# Substitutions in a minibinder against a DNA endonuclease

A lysine projects from a helix of the target, a DNA endonuclease, offering a binder both a long hydrocarbon stem and a charged tip. Facing it is a four-helix minibinder of 63 residues. Every structure and binding outcome described here is computed rather than measured.

Target sequence: MRKLTRSQMTALKLKLMKSPGAKCPLCDKPFHSVESRDVVVDHDHNSGQIRGILCRGCNGAEGKIANAAGRWAGLGMDYEKIVPWLERLVKYLKQQPMDYIYPTHLTEEEKKKAAGDKRKRAAQAKARARQLKIKEQRNA

Starting binder: METFDEAANRLSLEEFLEFLASRTPEEREELDRKVMAYERGEAPISDIEDYLYELLREWERRR

The predicted pose of the binder on its target:
């Protein structure tokens, strides 16, 4: 396998970005709408081989996902373990959930009401503090 | 007028890598300068594309 120079890698990136229908394989963003600096050449960390191109956001997201699985699921930074774990995660998330609701779950309407009630209480507390300050100034 | 995109798209990936491998040291140095200028915000991406197009056209004539 031959190692590319930096300028050869840039030329390869441009060719791949400019191919008809080229898009990020993770988020489907068309590369024709993306600046070259926001398209990243991705490589296998162990072999050094080029995989292809990703948008910058998806490249970063992949790294964070792999690290989280490696650390929190106890897999280490071992893609031979991480990849099957990710496949199982996707299958698990696609399963029909149970017909029961978690006890502390709030609907969007309940979240909006709770935020509104919090704002109302803060405004009332502020109004009371202002009234006390005005009263103190008058008595001074 | 033909663009770099159109000319590069006529080549398979293997052919494009062959084209890249056949660059002279002088051509590689010029590409490096243009890439650096673009990364510094001093030149547009089209400077790189236009230069690559010139090289690609010459390479195609010699095949």
């Amino acid at each position: 396998m031959r190692k590319l120079t930096r300028s050869q890698m840039t030329a390869l990136k441009l060719k791949l970005m400019k191919s008809p229908g080229a898009k990020c394989p993770l988020c489907d963003k068309p590369f024709h709408s993306v600046e070259s600096r926001d398209v990243v050449v991705d490589h296998d960390h162990n072999s050094g081989q080029i995989r292809g191109i990703l948008c910058r956001g998806c490249n970063g997201a992949e790294g964070k996902i792999a690290n989280a699985a490696g650390r929190w699921a106890g897999l280490g930074m071992d893609y031979e373990k991480i990849v099957p774990w990710l496949e199982r995660l996707v299958k698990y998330l696609k399963q029909q959930p149970m017909d029961y609701i978690y006890p502390t779950h709030l609907t969007e309407e309940e979240k909006k009401k709770a935020a509104g009630d919090k704002r109302k209480r803060a405004a009332q507390a502020k109004a009371r503090a202002r009234q006390l300050k005005i009263k103190e100034q008058r008595n001074a | 007028m033909e663009t770099f995109d159109e000319a590069a798209n006529r080549l398979s990936l293997e052919e494009f890598l062959e084209f890249l491998a056949s660059r002279t040291p002088e051509e590689r140095e010029e590409l490096d300068r243009k890439v650096m200028a673009y990364e510094r915000g001093e030149a547009p991406i089209s400077d790189i594309e236009d230069y690559l197009y010139e090289l690609l056209r010459e390479w195609e004539r010699r095949r």

That lysine, target K15, hydrogen-bonds to the binder's backbone at A8 and L11. Along the same target helix lie polar S7 and Q8, nonpolar A11, L12 and L14, and a second lysine, K18. Each variant is built on and compared with the baseline, the best design so far.

## N9L/F16L

Modelled with the target, N9L/F16L appears to be a much weaker binder. In the starting design, binder N9 hydrogen-bonds to the backbone of target K18 and touches P20, while binder F16 covers target A11 and K15. The variant cannot be placed reliably, and either substitution could be responsible.

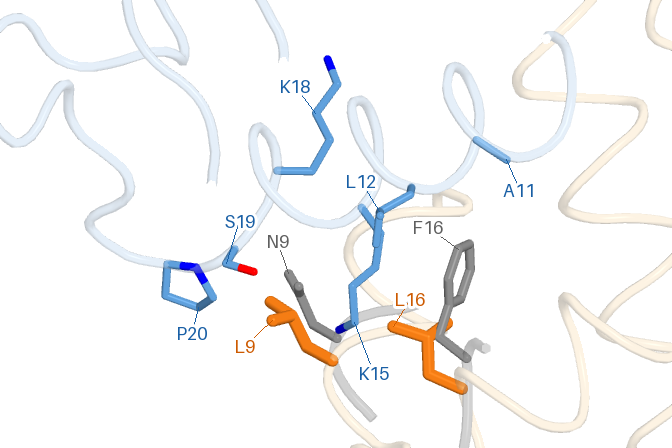
N9L/F16L laid onto the baseline pose near target A11, K15, K18 and P20, with old side chains gray, new ones orange and target residues blue. Dashes in these pictures mark polar contacts in a single prediction; the description keeps to bonds found in a majority of the models.

## A8S/L13V

For predicted binding, A8S/L13V is beneficial, and it becomes the baseline. Binder S8 keeps the backbone hydrogen bond to target K15, and V13, like the leucine, only grazes target L12, K15 and L16. The gain may be indirect, since binder F4 now reaches target K15 and binder L17 meets target L12.

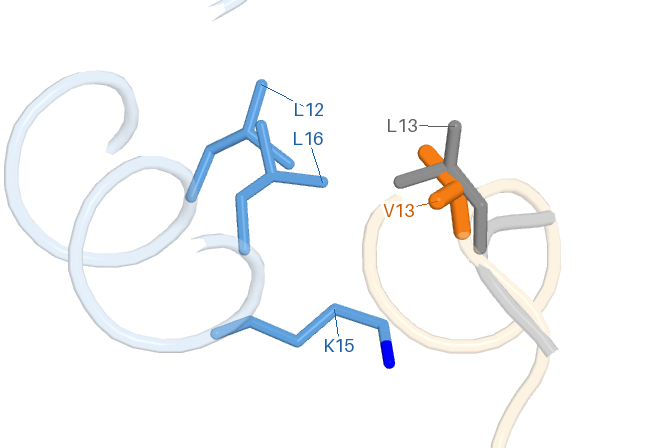
L13V beside target L12, K15 and L16.

## N9S/F16L

N9S/F16L is expected to bind far more loosely than the baseline, and its position on the target is uncertain. Serine may be too short to reach the backbone of target K18, and leucine lacks the broad ring that spans target A11, L12 and K15.

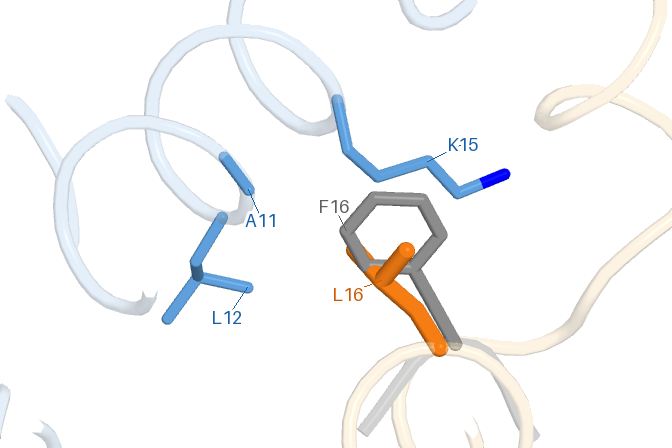
F16L beside target A11, L12 and K15.

## T3S/I45F

With T3S/I45F included, the binder is predicted to underperform the baseline. Binder T3 has no lasting target contact, whereas I45 rests against target L14 and S36. A rigid ring may fit that space poorly, though no dependable pose is available to confirm this.

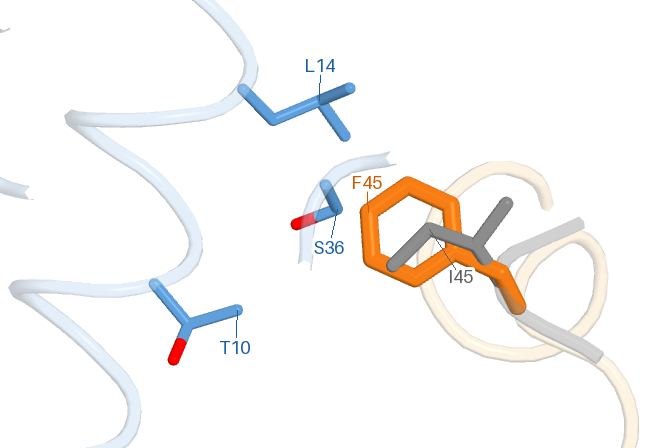
I45F near target T10, L14 and S36.

## F16E/Y38D

For F16E/Y38D, the prediction is sharply reduced binding. Two binder rings become carboxylates, one over the largely nonpolar surface of target A11, L12 and K15, the other at target R37. The model finds no settled arrangement. Lost packing and the cost of burying charge plausibly outweigh any attraction to the basic side chains.

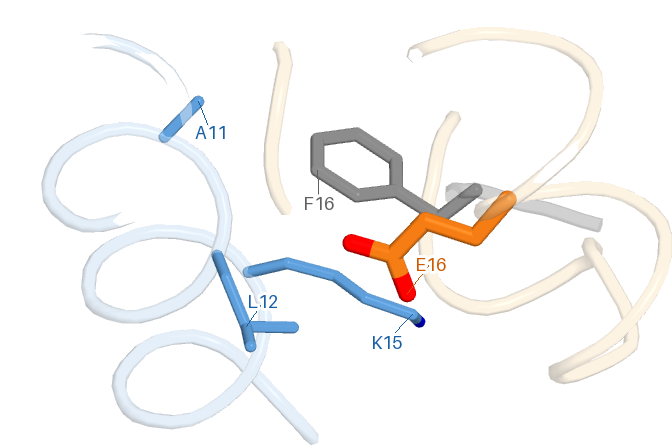
F16E laid onto the baseline pose beside target A11, L12 and K15.

## F4A/E49D

The modelled F4A/E49D variant seems a weaker binder. Binder D49 preserves the salt bridge to target K18, but alanine gives up the contacts of F4 with target L14 and K15, making it the likelier cause. Binder N9 also loses its hydrogen bond to target K18, and binder Y38 releases target R37.

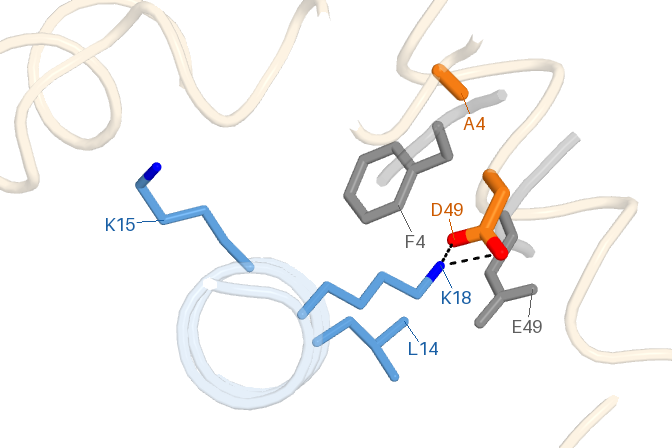
F4A/E49D with target L14, K15 and K18.

## L31E/D32N

L31E/D32N is very harmful to predicted binding. Both original binder residues engage target S7, L31 through packing and D32 through a hydrogen bond. The variant has no reliable placement, so the effect of adding charge at 31 cannot be separated from that of removing it at 32.

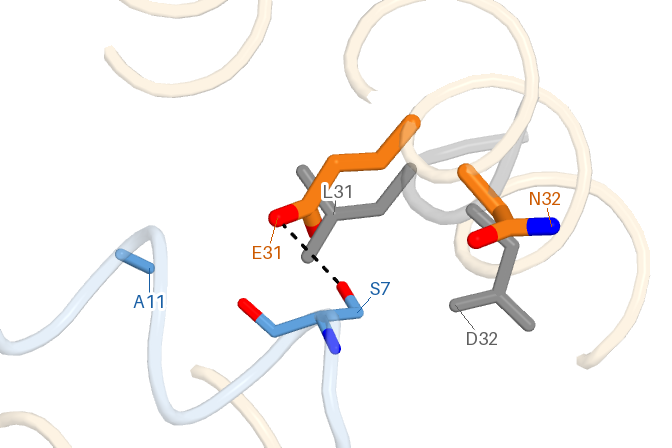
L31E/D32N near target S7 and A11.

## T3N

T3N is predicted to bind more tightly than the baseline and is carried forward. Neither threonine nor asparagine at this binder loop position holds a steady contact with the target, so the contacts do not explain the gain.

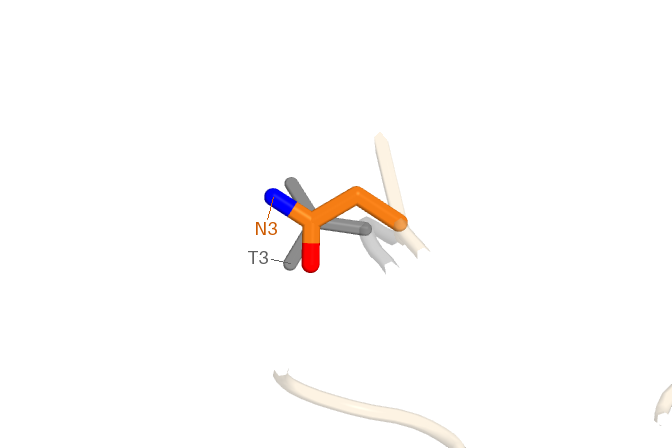
T3N, with no target residue close enough to draw.

## F16M/E39P

A binder carrying F16M/E39P is expected to fall short of the baseline. Methionine retains target A11 and K15, but both it and binder L17 lose contact with target L12. Proline removes the salt bridge from binder E39 to target R6 and may strain helix 3. New contacts, from binder M36 to target R6 and binder Y38 to target S36, apparently do not compensate.

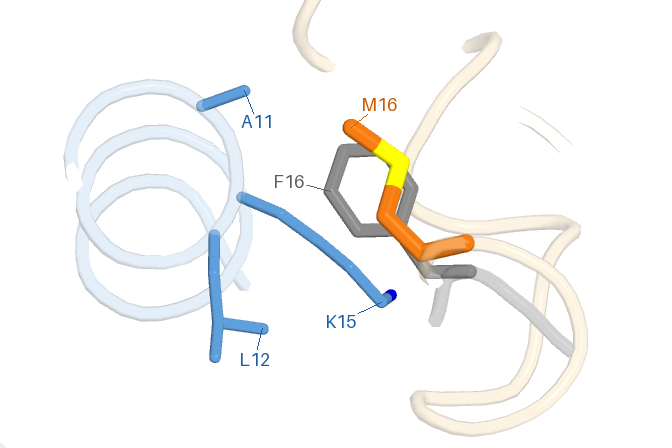
F16M beside target A11, L12 and K15.

## D5P/I45V

The prediction for D5P/I45V is enhanced binding, and both substitutions join the baseline. Binder P5 lies against target K18 as the aspartate does, while V45 keeps target L14 and gives up S36. Binder Y38 gains a hydrogen bond to the backbone of target R37. Proline often suits the start of a helix, as here in helix 1, but neither substitution can be credited alone.

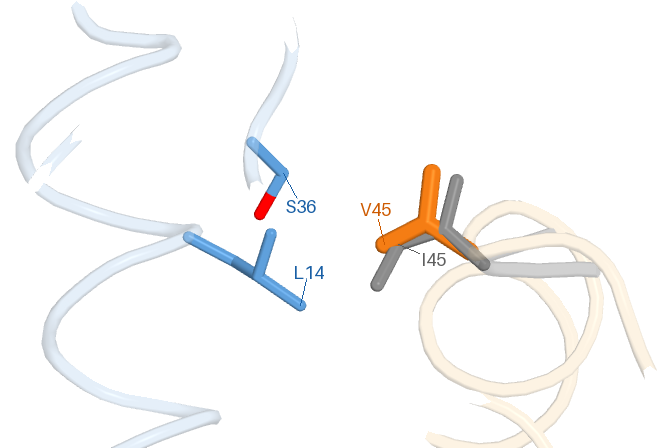
I45V near target L14 and S36.

## S8W/I48V

In the computed complex, S8W/I48V looks like a weaker binder. Binder V48 still touches target L14. Tryptophan spreads over target L14 and K15, but the backbone hydrogen bond from position 8 disappears, and binder F4 loses both of those partners. The large ring seems to displace its neighbour.

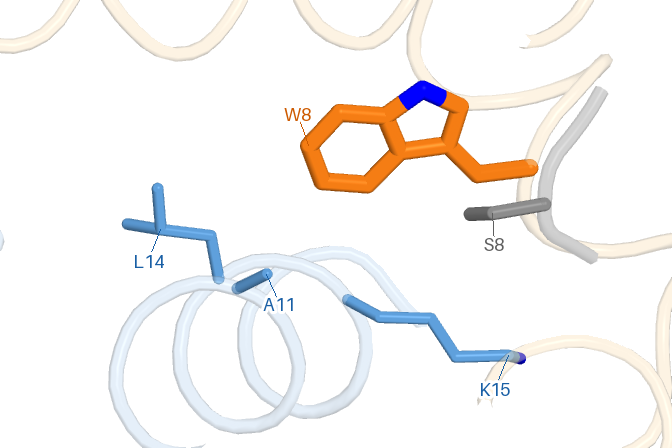
S8W beside target A11, L14 and K15.

## F4M/L17Q

F4M/L17Q does considerable harm to predicted binding. Binder M4 reaches target L14 but no longer K15, while position 17 stays at the fringe of the interface. Loss of the flat aromatic face is the more evident explanation, though the glutamine may contribute.

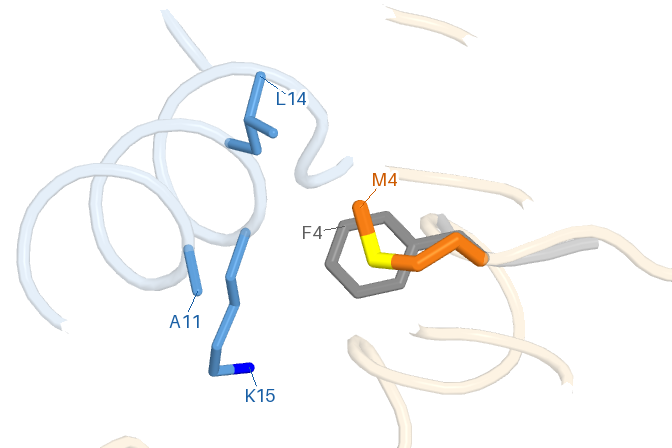
F4M beside target A11, L14 and K15.

## F4V

F4V is expected to bind far more loosely than the baseline. Valine holds neither target L14 nor K15, and binder S8 stops packing against K15 as well. This single substitution isolates position 4 and suggests that the ring's reach matters. Size alone is an incomplete explanation, since F4A/E49D suffers less against its own baseline.

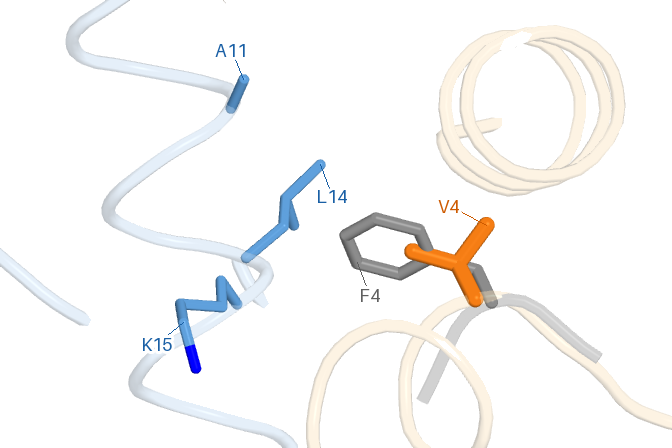
F4V beside target A11, L14 and K15.

## P5E

With P5E, the binder is predicted to track the baseline closely, so proline stays. Glutamate likewise lies against target K18 but forms no salt bridge. Binder F4 and N9 pick up contacts with that lysine without net benefit, which suggests that position 5 has some latitude.

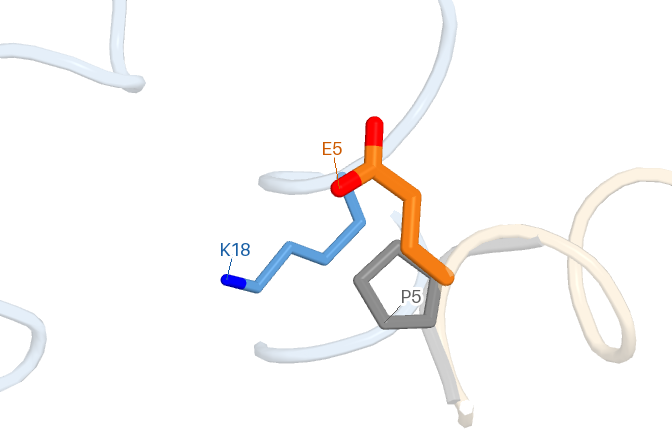
P5E beside target K18.

## R28Q

The prediction for R28Q is essentially unchanged binding, and it is not adopted. Binder R28 has no persistent target partner, whereas glutamine hydrogen-bonds to target T5, S7 and Q8. These bonds may merely replace ones the same groups make with water.

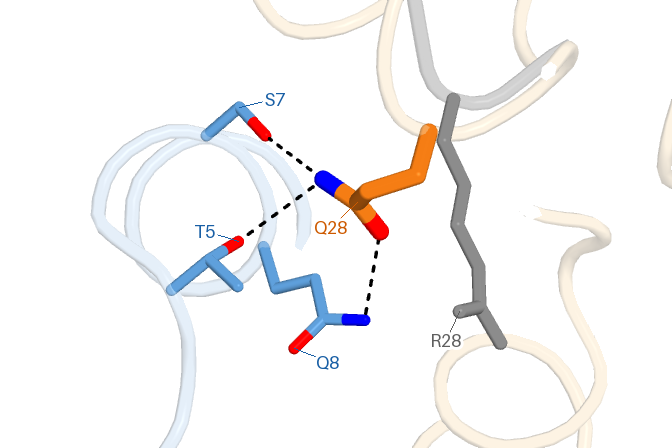
R28Q near target T5, S7 and Q8.

## S8W/A21W

Modelled with the target, S8W/A21W seems a much weaker binder. Binder W8 keeps the backbone hydrogen bond to target K15 and covers L14, K15 and K18, while binder W21 settles against target R2. However, binder F4 again loses its partners, and binder P5 loses target K18. Both W8 variants point to crowding along helix 1.

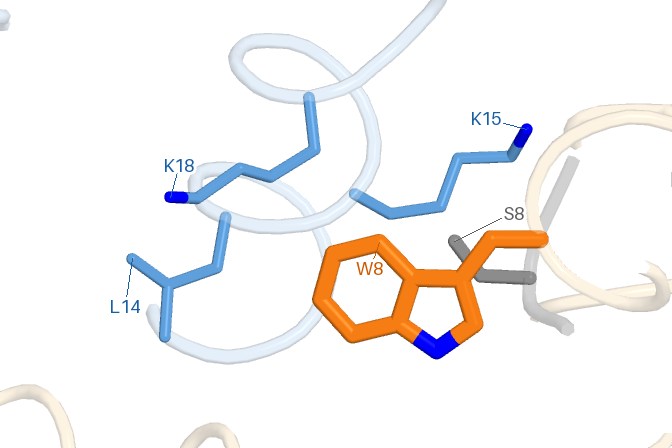
S8W beside target L14, K15 and K18.

## P5W/F16L

For predicted binding, P5W/F16L is severely detrimental. It puts a bulky ring opposite target K18 and removes the one over target A11, L12 and K15. Like the other F16L variants it lacks a trustworthy pose, a pattern that implicates the leucine without isolating it.

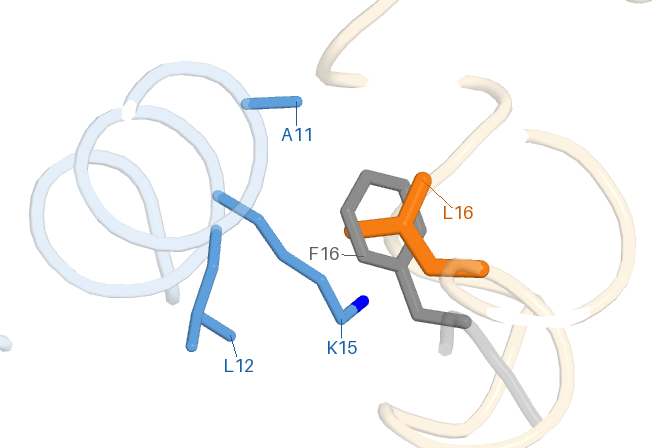
F16L near target A11, L12 and K15.

## L20Q/L52Y

L20Q/L52Y is computed to bind much more loosely than the baseline. Both binder leucines touch target A11. Q20 leaves it and hydrogen-bonds to target Q8, while Y52 keeps the contact with a larger, more polar side chain. Binder I48 also loses target L14, and binder Y38 a hydrogen bond to target R37. The new polar bonds seem a poor exchange for close nonpolar packing.

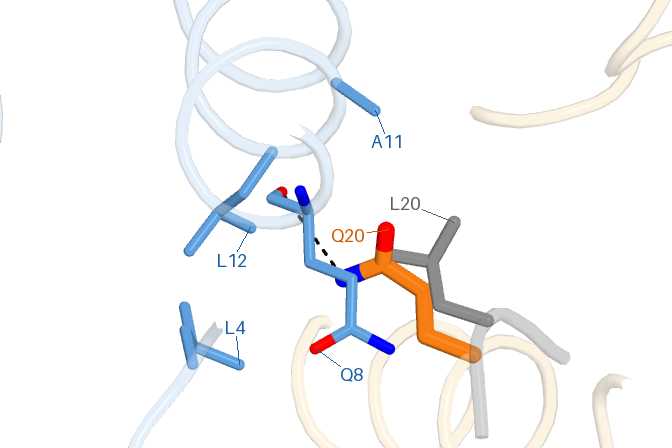
L20Q among target L4, Q8, A11 and L12.

## T3N/D5P/A8S/L13V/I45V

The best design overall combines these five substitutions. It is predicted to bind far better than the starting design, and its interface is modelled with confidence.

Final binder: MENFPEASNRLSVEEFLEFLASRTPEEREELDRKVMAYERGEAPVSDIEDYLYELLREWERRR

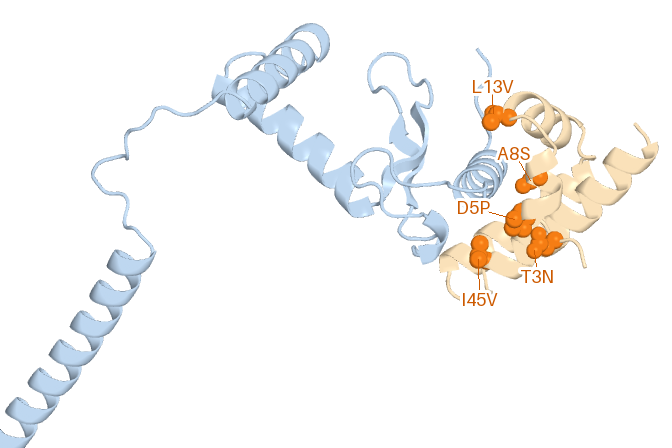
The final complex, with the target pale blue, the binder pale orange and side chains that differ from the start as orange spheres.

The predictions favor a binder that covers the nonpolar middle of the target helix. Phenylalanine is preferred at binder position 4, against target L14 and K15, and at 16, against target A11, L12 and K15, although the evidence for 16 comes only from paired substitutions. Aliphatic side chains complete the surface, with binder L20 and L52 at target A11, and binder V45 and I48 at target L14. A small residue at binder position 8 appears to leave room for F4, while the backbone at 8 and 11 holds target K15.

Around this core, the favored design pairs binder L31 and D32 with target S7, binder N9 with target P20, and binder Y38 with target R37. Acidic residues at binder positions 39 and 49 form salt bridges with target R6 and K18. Away from the contacts, asparagine is preferred to threonine at binder position 3.

The predictions disfavor variants that replace either phenylalanine, put large rings at binder positions 8 or 45, or exchange interface leucines for polar residues. Extra hydrogen bonds near target Q8 bring no predicted gain by themselves.